# Designing a nanobody against a Sphingopyxis DUF6894 protein

The target is a DUF6894 domain-containing protein from Sphingopyxis. Its site spans helices, strands and loops, where hydrophobic side chains lie among many acidic ones.

Target sequence: MPQYFFNTSNGSPHIDDAGMELPDISAARREAIRYGGSLLSDDPEMVMQDNGLRIDVVDEAGSRCFAVRVTIED

Starting nanobody: EVQLVESGGGLVQAGGSLRLSCAASGSFSHRLSQRWYRQAPGKQRELVASITLFGRTKYVDSVKGRFTISRDNAENTLYLQMNSLKPEDTAVYYCWDKVFLGGLAEYWGQGTQVTVSS

Folding the sequences together gives this model.
């Protein structure tokens, strides 16, 4: 199965060095959304900053697949 | 599976310092938050300190200014620096991790004894 890495940031990066085996990019997208939701529930303050929450999903080759962003807009 | 192992406990005189470590087996993917708890004999386990994924910390009032929670992601290790120790800090100290791996999971260490003598 392909391996995906879920790098998070709210202005300061947190690199995923373990990764997760998932069957395809659609599964990786769902995992990123659910993980992002869990992060927001655990620490809502992370999106009160100008940078918001960002999850960059990369593959084994280091290529960026997609990103999930959560921000507060007026 | 995740296994947490605490170390660094022991006997120390009041006013002394100890640094607790909590090593996790493997790398943590999808970490949410980490905490130190303690439990004195005959008392309920209580939160001592917490740290979020992006490093926001909180402390119980009785340890503020004396204890510092920190994390080394490269070594996959959580720390508790305990300064100006008092006899009332005597307890078994536990580390705790909360992660998301297709669902929420919590893991506890086995505990390390800290004893502060006058």
């Amino acid at each position: 199965m392909p391996q995906y890495f879920f790098n998070t940031s709210n202005g300061s990066p947190h690199i995923d060095d373990a990764g997760m085996e998932l069957p395809d990019i659609s599964a990786a997208r769902r995992e990123a959304i659910r993980y992002g939701g869990s992060l927001l529930s655990d620490d809502p303050e992370m999106v009160m900053q100008d940078n918001g929450l960002r999850i960059d999903v990369v593959d084994e080759a280091g290529s960026r697949c997609f990103a999930v962003r959560v921000t507060i807009e007026d | 599976e995740v296994q947490l192992v605490e170390s660094g406990g022991g006997l120390v005189q009041a006013g002394g310092s100890l640094r607790l470590s909590c090593a996790a087996s493997g790398s943590f993917s999808h970490r949410l938050s980490q905490r130190w708890y303690r439990q004195a004999p005959g008392k309920q386990r209580e939160l001592v300190a917490s740290i979020t994924l992006f490093g926001r910390t909180k402390y119980v009032d009785s340890v503020k200014g004396r204890f510092t929670i920190s994390r080394d992601n490269a070594e996959n290790t959580l720390y508790l620096q305990m300064n100006s120790l008092k006899p009332e800090d005597t307890a078994v100290y536990y580390c705790w991790d909360k992660v998301f791996l297709g669902g929420l999971a919590e893991y506890w260490g086995q505990g390390t004894q800290v004893t502060v003598s006058s």

All structures and outcomes here are computed predictions, untested by experiment. Residues are numbered sequentially along each chain, rather than by an antibody scheme. Each design edits the template, meaning the best nanobody so far, and is compared with it.

## CDR1 and the surface around target Tyr35

What do His30→Val and Leu32→Tyr do together in CDR1?

The modelled interaction stays about the same. Val30 keeps histidine's contact with target Tyr35 but trades Phe6, Met20 and Glu31 for His14 and Asp16. Tyr32 adds a hydrogen bond to target Ser38 while losing contact with Asp42. Gains and losses may cancel, and neither edit is kept.

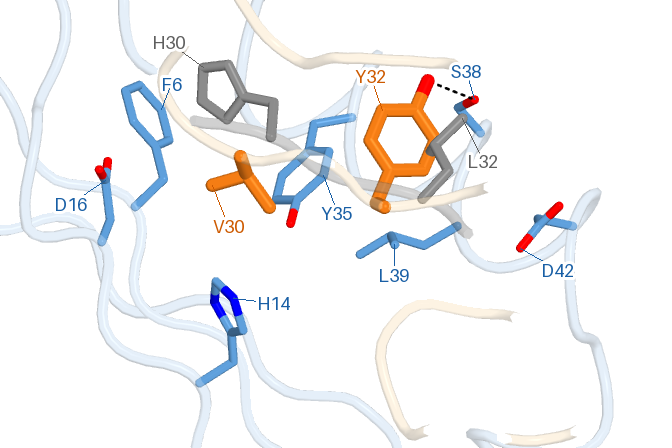
His30→Val and Leu32→Tyr near target His14, Asp16, Tyr35 and Ser38, with old side chains gray, new ones orange and target residues blue. Only one of the repeated predictions is pictured each time, with dashes for its possible hydrogen bonds; a bond that most other predictions lack is treated as absent in the text.

How does His30→Arg fare alone?

It leaves the modelled interaction essentially unchanged and is not adopted. Arginine preserves the contacts with target Phe6, Met20 and Tyr35, and its positive charge forms a salt bridge with Asp16, but the Glu31 contact goes.

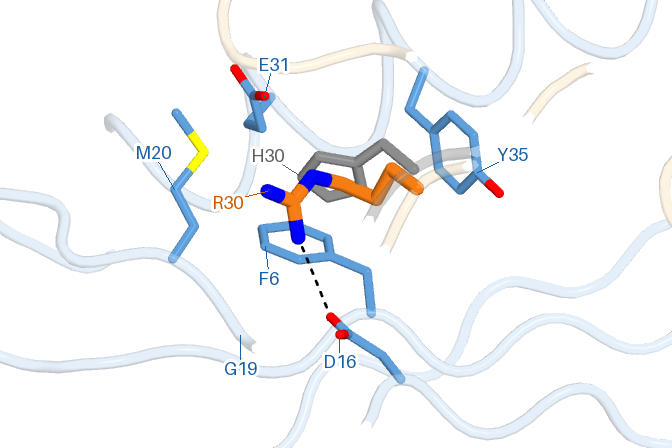
His30→Arg beside target Phe6, Asp16, Met20, Glu31 and Tyr35.

What follows from Leu32→Phe?

The modelled interaction gets weaker, so leucine stays. Both side chains lie against target Tyr35, Ser38, Leu39 and Asp42, but binder Leu53 now loses touch with target Leu39. The larger ring may disturb the fit along this helical surface.

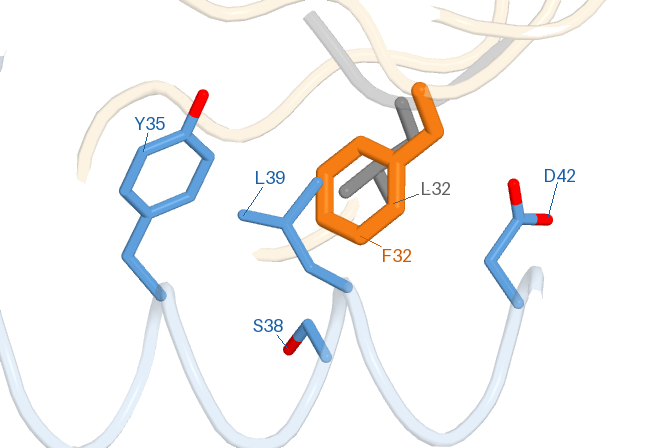
Leu32→Phe with target Tyr35, Ser38, Leu39 and Asp42.

Does Ser27→Val, earlier in the loop, make a difference?

The modelled interaction holds level, and the template stands. Serine has no steady partner, and valine only grazes target Ala18, probably burying little of its hydrophobic surface. A new backbone hydrogen bond from binder Gly102 to target Arg34 brings no evident benefit.

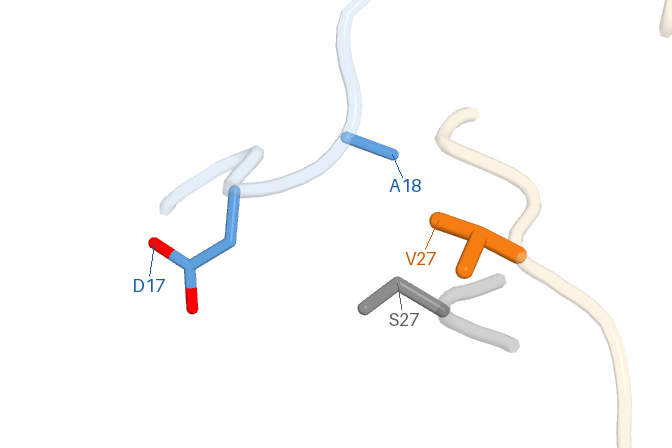
Ser27→Val near target Asp17 and Ala18.

What about His30→Tyr paired with Arg31→Gln?

Little changes in modelled strength, and both are set aside. Tyr30 hydrogen-bonds to target Asp16 and the Gly19 backbone. Gln31, however, lacks arginine's backbone hydrogen bond to target Tyr35 and merely brushes Tyr35 and Leu39, which may offset the gain.

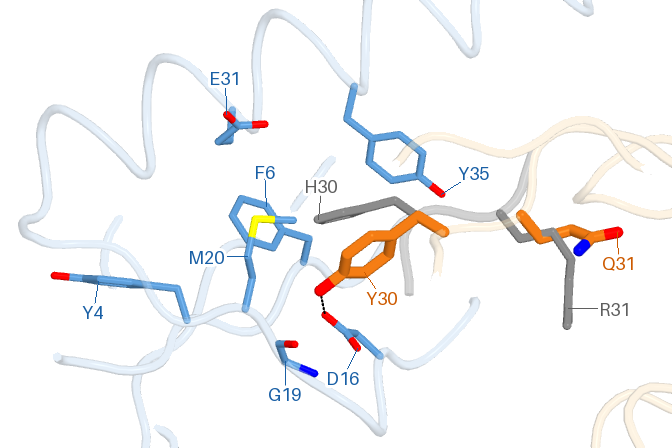
His30→Tyr and Arg31→Gln among target Phe6, Asp16, Gly19, Met20 and Tyr35.

What is the effect of Ser29→Ala?

The modelled interaction is much as before, and serine remains. Either residue only skims the target loop at Asp16, Ala18 and Gly19, suggesting that the serine hydroxyl contributes little.

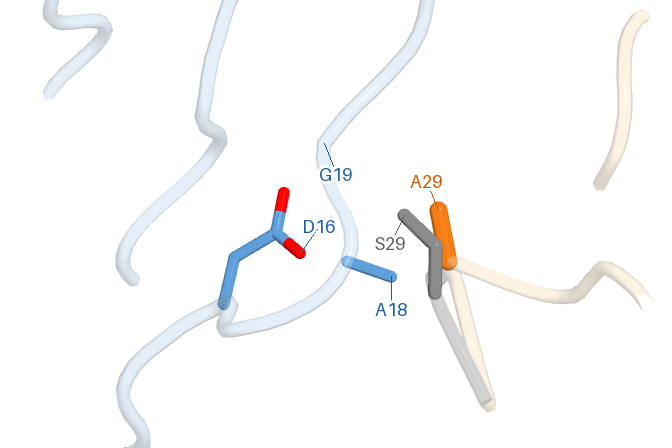
Ser29→Ala next to target Asp16, Ala18 and Gly19.

How does Leu32→Ile compare?

The modelled interaction gets stronger, and this design becomes the template. Isoleucine meets the same target residues as leucine: Tyr35, Ser38, Leu39 and Asp42. Branching nearer the backbone may suit this surface, but the contacts do not explain the gain. Some even disappear, including the salt bridge from binder Lys98 to target Asp42.

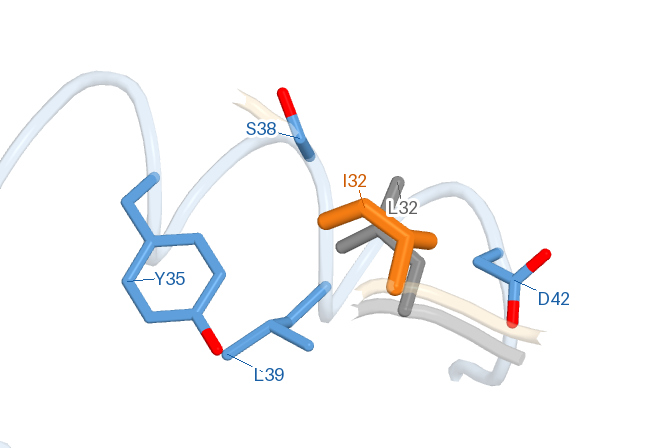
Leu32→Ile against target Tyr35, Ser38, Leu39 and Asp42.

## CDR2 and CDR3

What does Leu53→His do in CDR2?

It strengthens the modelled interaction and joins Ile32 in the template. Histidine retains leucine's contacts with target His14 and Leu39 and adds a hydrogen bond to Thr8, on a strand. A compact polar ring plausibly serves both roles. Elsewhere, binder Lys98 regains its salt bridge, while binder Arg31 loses its backbone bond to target Tyr35.

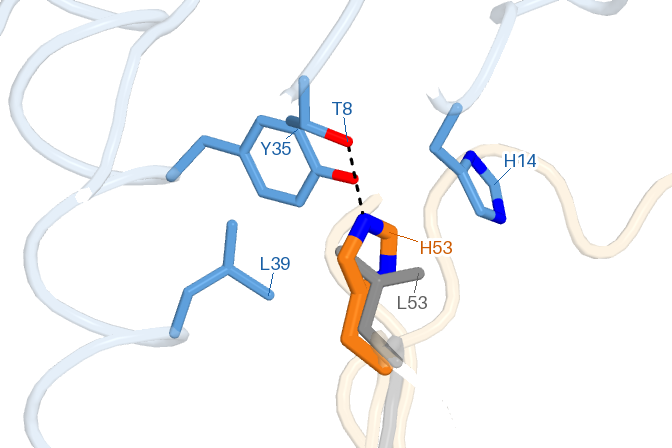
Leu53→His with target Thr8, His14, Tyr35 and Leu39.

What comes of Gly102→Arg in CDR3?

Modelled strength hardly moves, so glycine stays. It lightly touches target Met20, Glu31 and Arg34, whereas arginine finds no lasting partner despite the target's many acidic residues. The salt bridge from binder Lys98 also drops out.

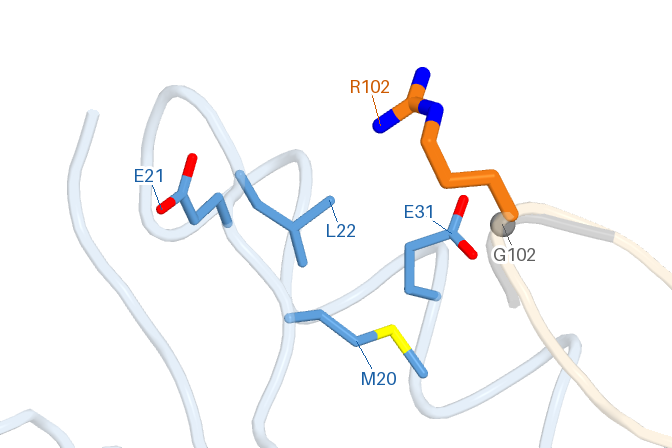
Gly102→Arg near target Met20, Glu21, Leu22 and Glu31.

Back in CDR2, does Thr52→Tyr matter?

The modelled interaction is about as strong as before, and threonine is retained. Both residues rest against target Asp43, so the much larger aromatic side chain reaches no new partner.

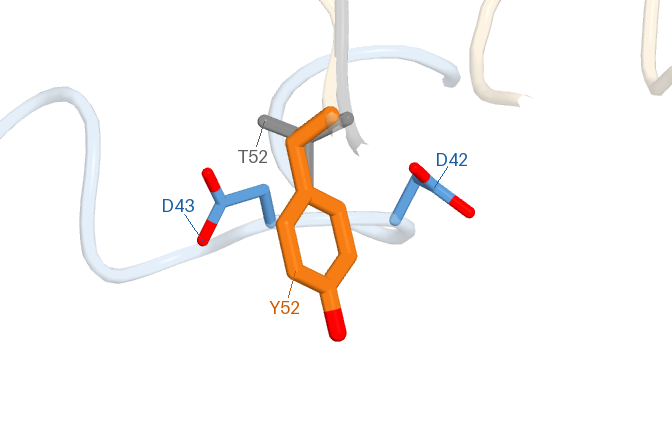
Thr52→Tyr beside target Asp42 and Asp43.

And Ala105→Asp in CDR3?

This design roughly matches the template in modelled strength and does not replace it. Neither residue makes steady contact with the target, so the added negative charge probably lies too far away to matter.

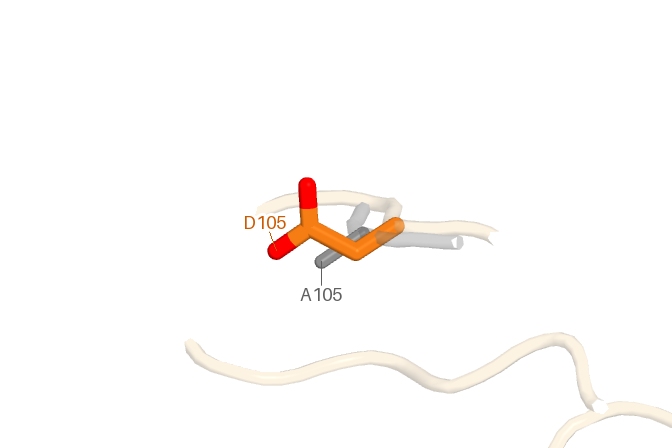
Ala105→Asp, with no target residue close enough to be drawn.

What happens with His53→Tyr in CDR2?

A weaker modelled interaction results, and histidine keeps its place. Tyrosine still hydrogen-bonds to target Thr8 and touches Leu39, but it leaves His14 and leans on Thr8, which binder Phe54 no longer contacts. The hydrogen bond alone seems insufficient, and the longer side chain may crowd its neighbor.

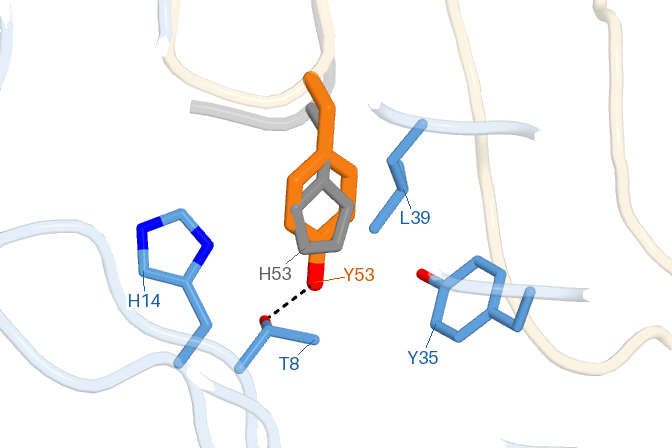
His53→Tyr among target Thr8, His14, Tyr35 and Leu39.

## Around the target's helices, strands and loops

What does Arg35→His change at the end of CDR1?

The modelled interaction is largely unaffected, and the edit is dropped. Neither the template's arginine nor the histidine engages the target steadily, which may be why removing the charge costs so little.

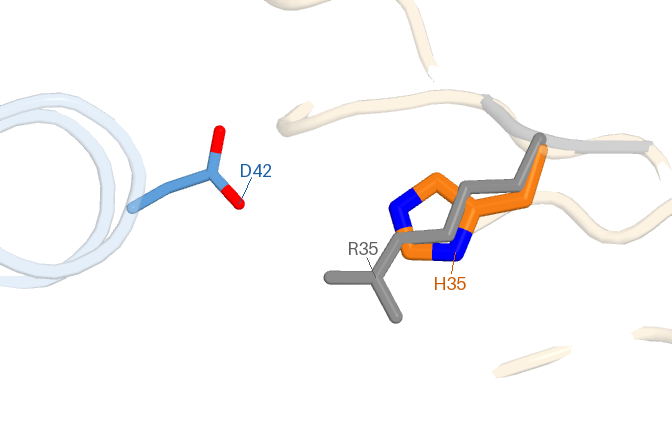
Arg35→His near target Asp42.

How does Gly103→Ser in CDR3 turn out?

There is no clear shift in the modelled interaction, so the template stands. Serine, like glycine, makes only glancing contact with target Arg34, and its hydroxyl gains no bond across the interface.

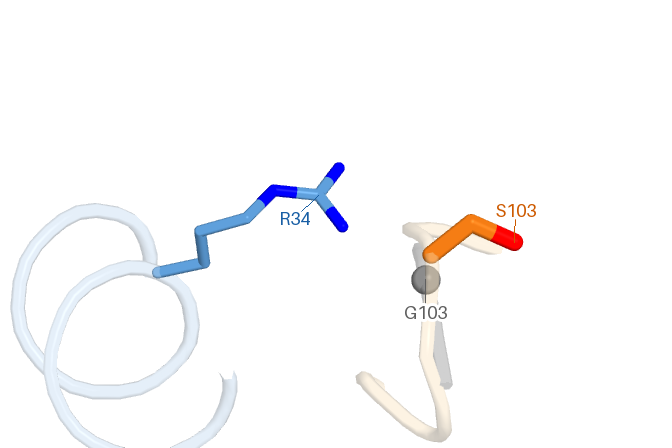
Gly103→Ser beside target Arg34.

What if His53→Ile in CDR2 comes with Phe100→Leu in CDR3?

The modelled interaction gets much weaker, and both edits are discarded. Isoleucine still touches target His14 and Leu39, but its side chain cannot hydrogen-bond to Thr8. Leu100 keeps target Arg34 and Tyr35 but loses the ring's contact with Glu31. Binder His30 and Lys98 also lose their polar links to target Asp16 and Asp42, respectively. The large drop cannot be assigned to either edit alone.

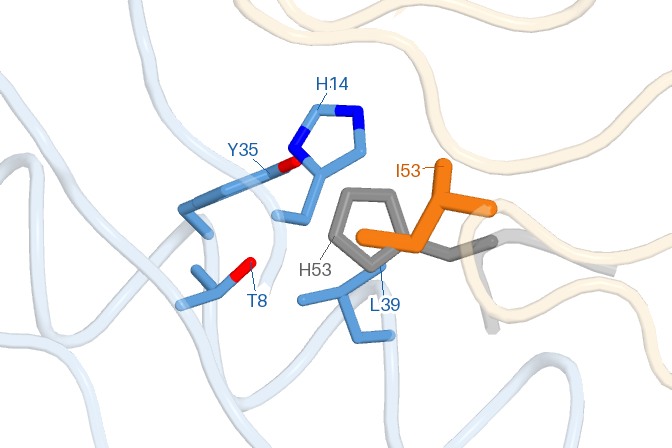
His53→Ile with target Thr8, His14, Tyr35 and Leu39.

What do His30→Arg and Ser33→Thr do together in CDR1?

They make the modelled interaction stronger, and both enter the template. Before the edits, His30 hydrogen-bonds to target Asp16 and touches Gly19 and Met20. Arginine instead forms a salt bridge with Asp16, bonds to the Gly19 backbone and lies along target Phe6 and Tyr35, a plausible match for a long side chain with a charged tip. Thr33 keeps serine's hydrogen bond to target Asp42, and binder Thr52 regains one to target Asp43. Since arginine alone makes no clear difference in the starting nanobody, the gain may depend on Thr33 or on the edits already adopted.

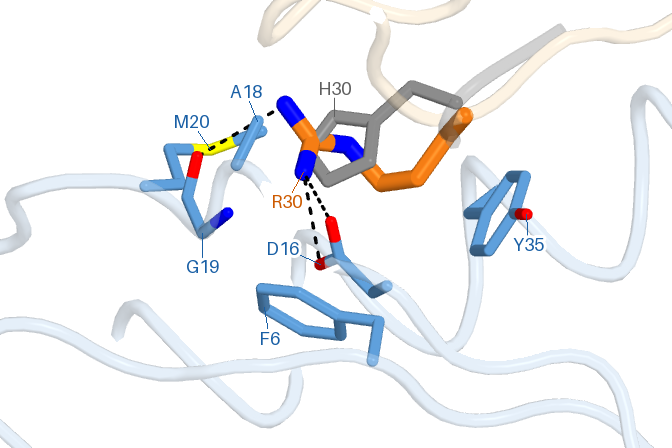
His30→Arg among target Phe6, Asp16, Gly19, Met20 and Tyr35.

How does His53→Leu fare alongside Leu101→Phe in CDR3?

The pair weakens the modelled interaction and is not kept. Leucine holds on to target His14 and Leu39 but gives up the Thr8 hydrogen bond, while either residue at 101 only brushes target Met20. The earlier comparison of leucine and histidine points to position 53 as the likelier cause.

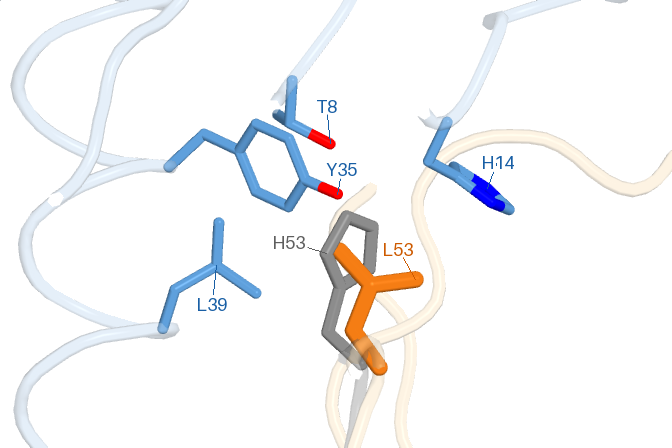
His53→Leu near target Thr8, His14, Tyr35 and Leu39.

What results from Arg56→His in CDR2?

The modelled interaction remains comparable, and arginine stays. It forms salt bridges with target Asp43 and Asp50 and touches Glu45, whereas histidine sits against Asp43 and hydrogen-bonds to it. Those salt bridges may be worth little, perhaps because water competes for the charges.

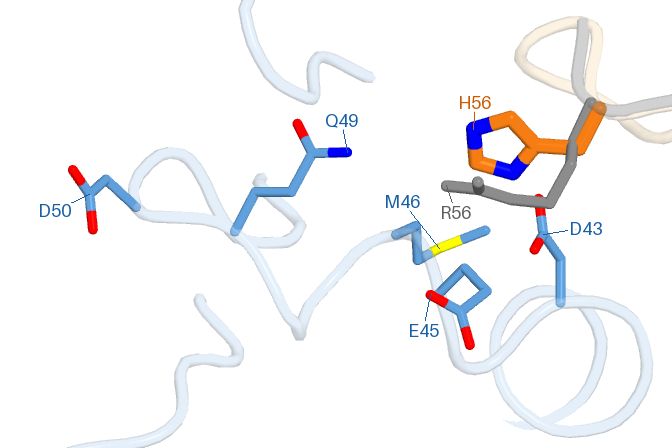
Arg56→His with target Asp43, Glu45 and Asp50.

## The whole interface

The best design carries His30→Arg, Leu32→Ile, Ser33→Thr and Leu53→His. Its modelled interaction is much stronger than the starting nanobody's, and its interface is predicted with confidence.

Final nanobody: EVQLVESGGGLVQAGGSLRLSCAASGSFSRRITQRWYRQAPGKQRELVASITHFGRTKYVDSVKGRFTISRDNAENTLYLQMNSLKPEDTAVYYCWDKVFLGGLAEYWGQGTQVTVSS

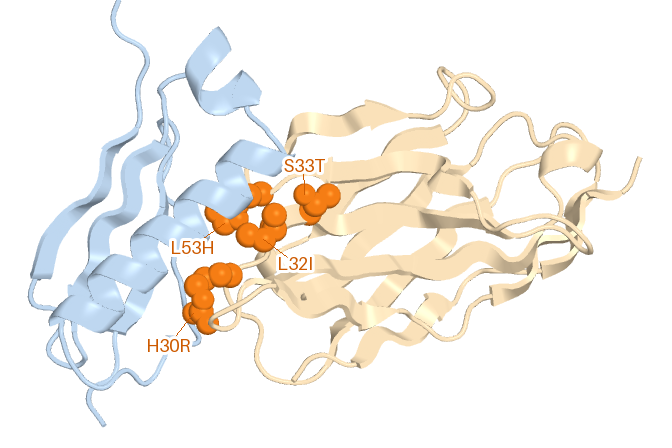
The final complex, with the target pale blue, the binder pale orange and side chains that differ from the start as orange spheres.

What does this target want from a binder?

In CDR1, the predictions favor isoleucine at 32 against the helical surface around target Tyr35 and Leu39. They also favor Arg30 and Thr33 as a pair, offering a positive charge to target Asp16 and a hydrogen bond to Asp42. In CDR2 they favor a compact polar ring, His53, which bonds to target Thr8 while staying against His14 and Leu39.

Binder Phe54 covers target Thr8 to Asn10, Met46 and Leu53, binder Phe100 lies against target Met20, Arg34 and Tyr35, and binder Lys98 pairs with target Asp42, though no design isolates their contributions. Positions 52 and 56, facing target Asp43, tolerate the alternatives tried, and edits at the fringe achieve little. The predictions disfavor phenylalanine at 32, tyrosine or leucine in place of His53, and especially Ile53 combined with Leu100.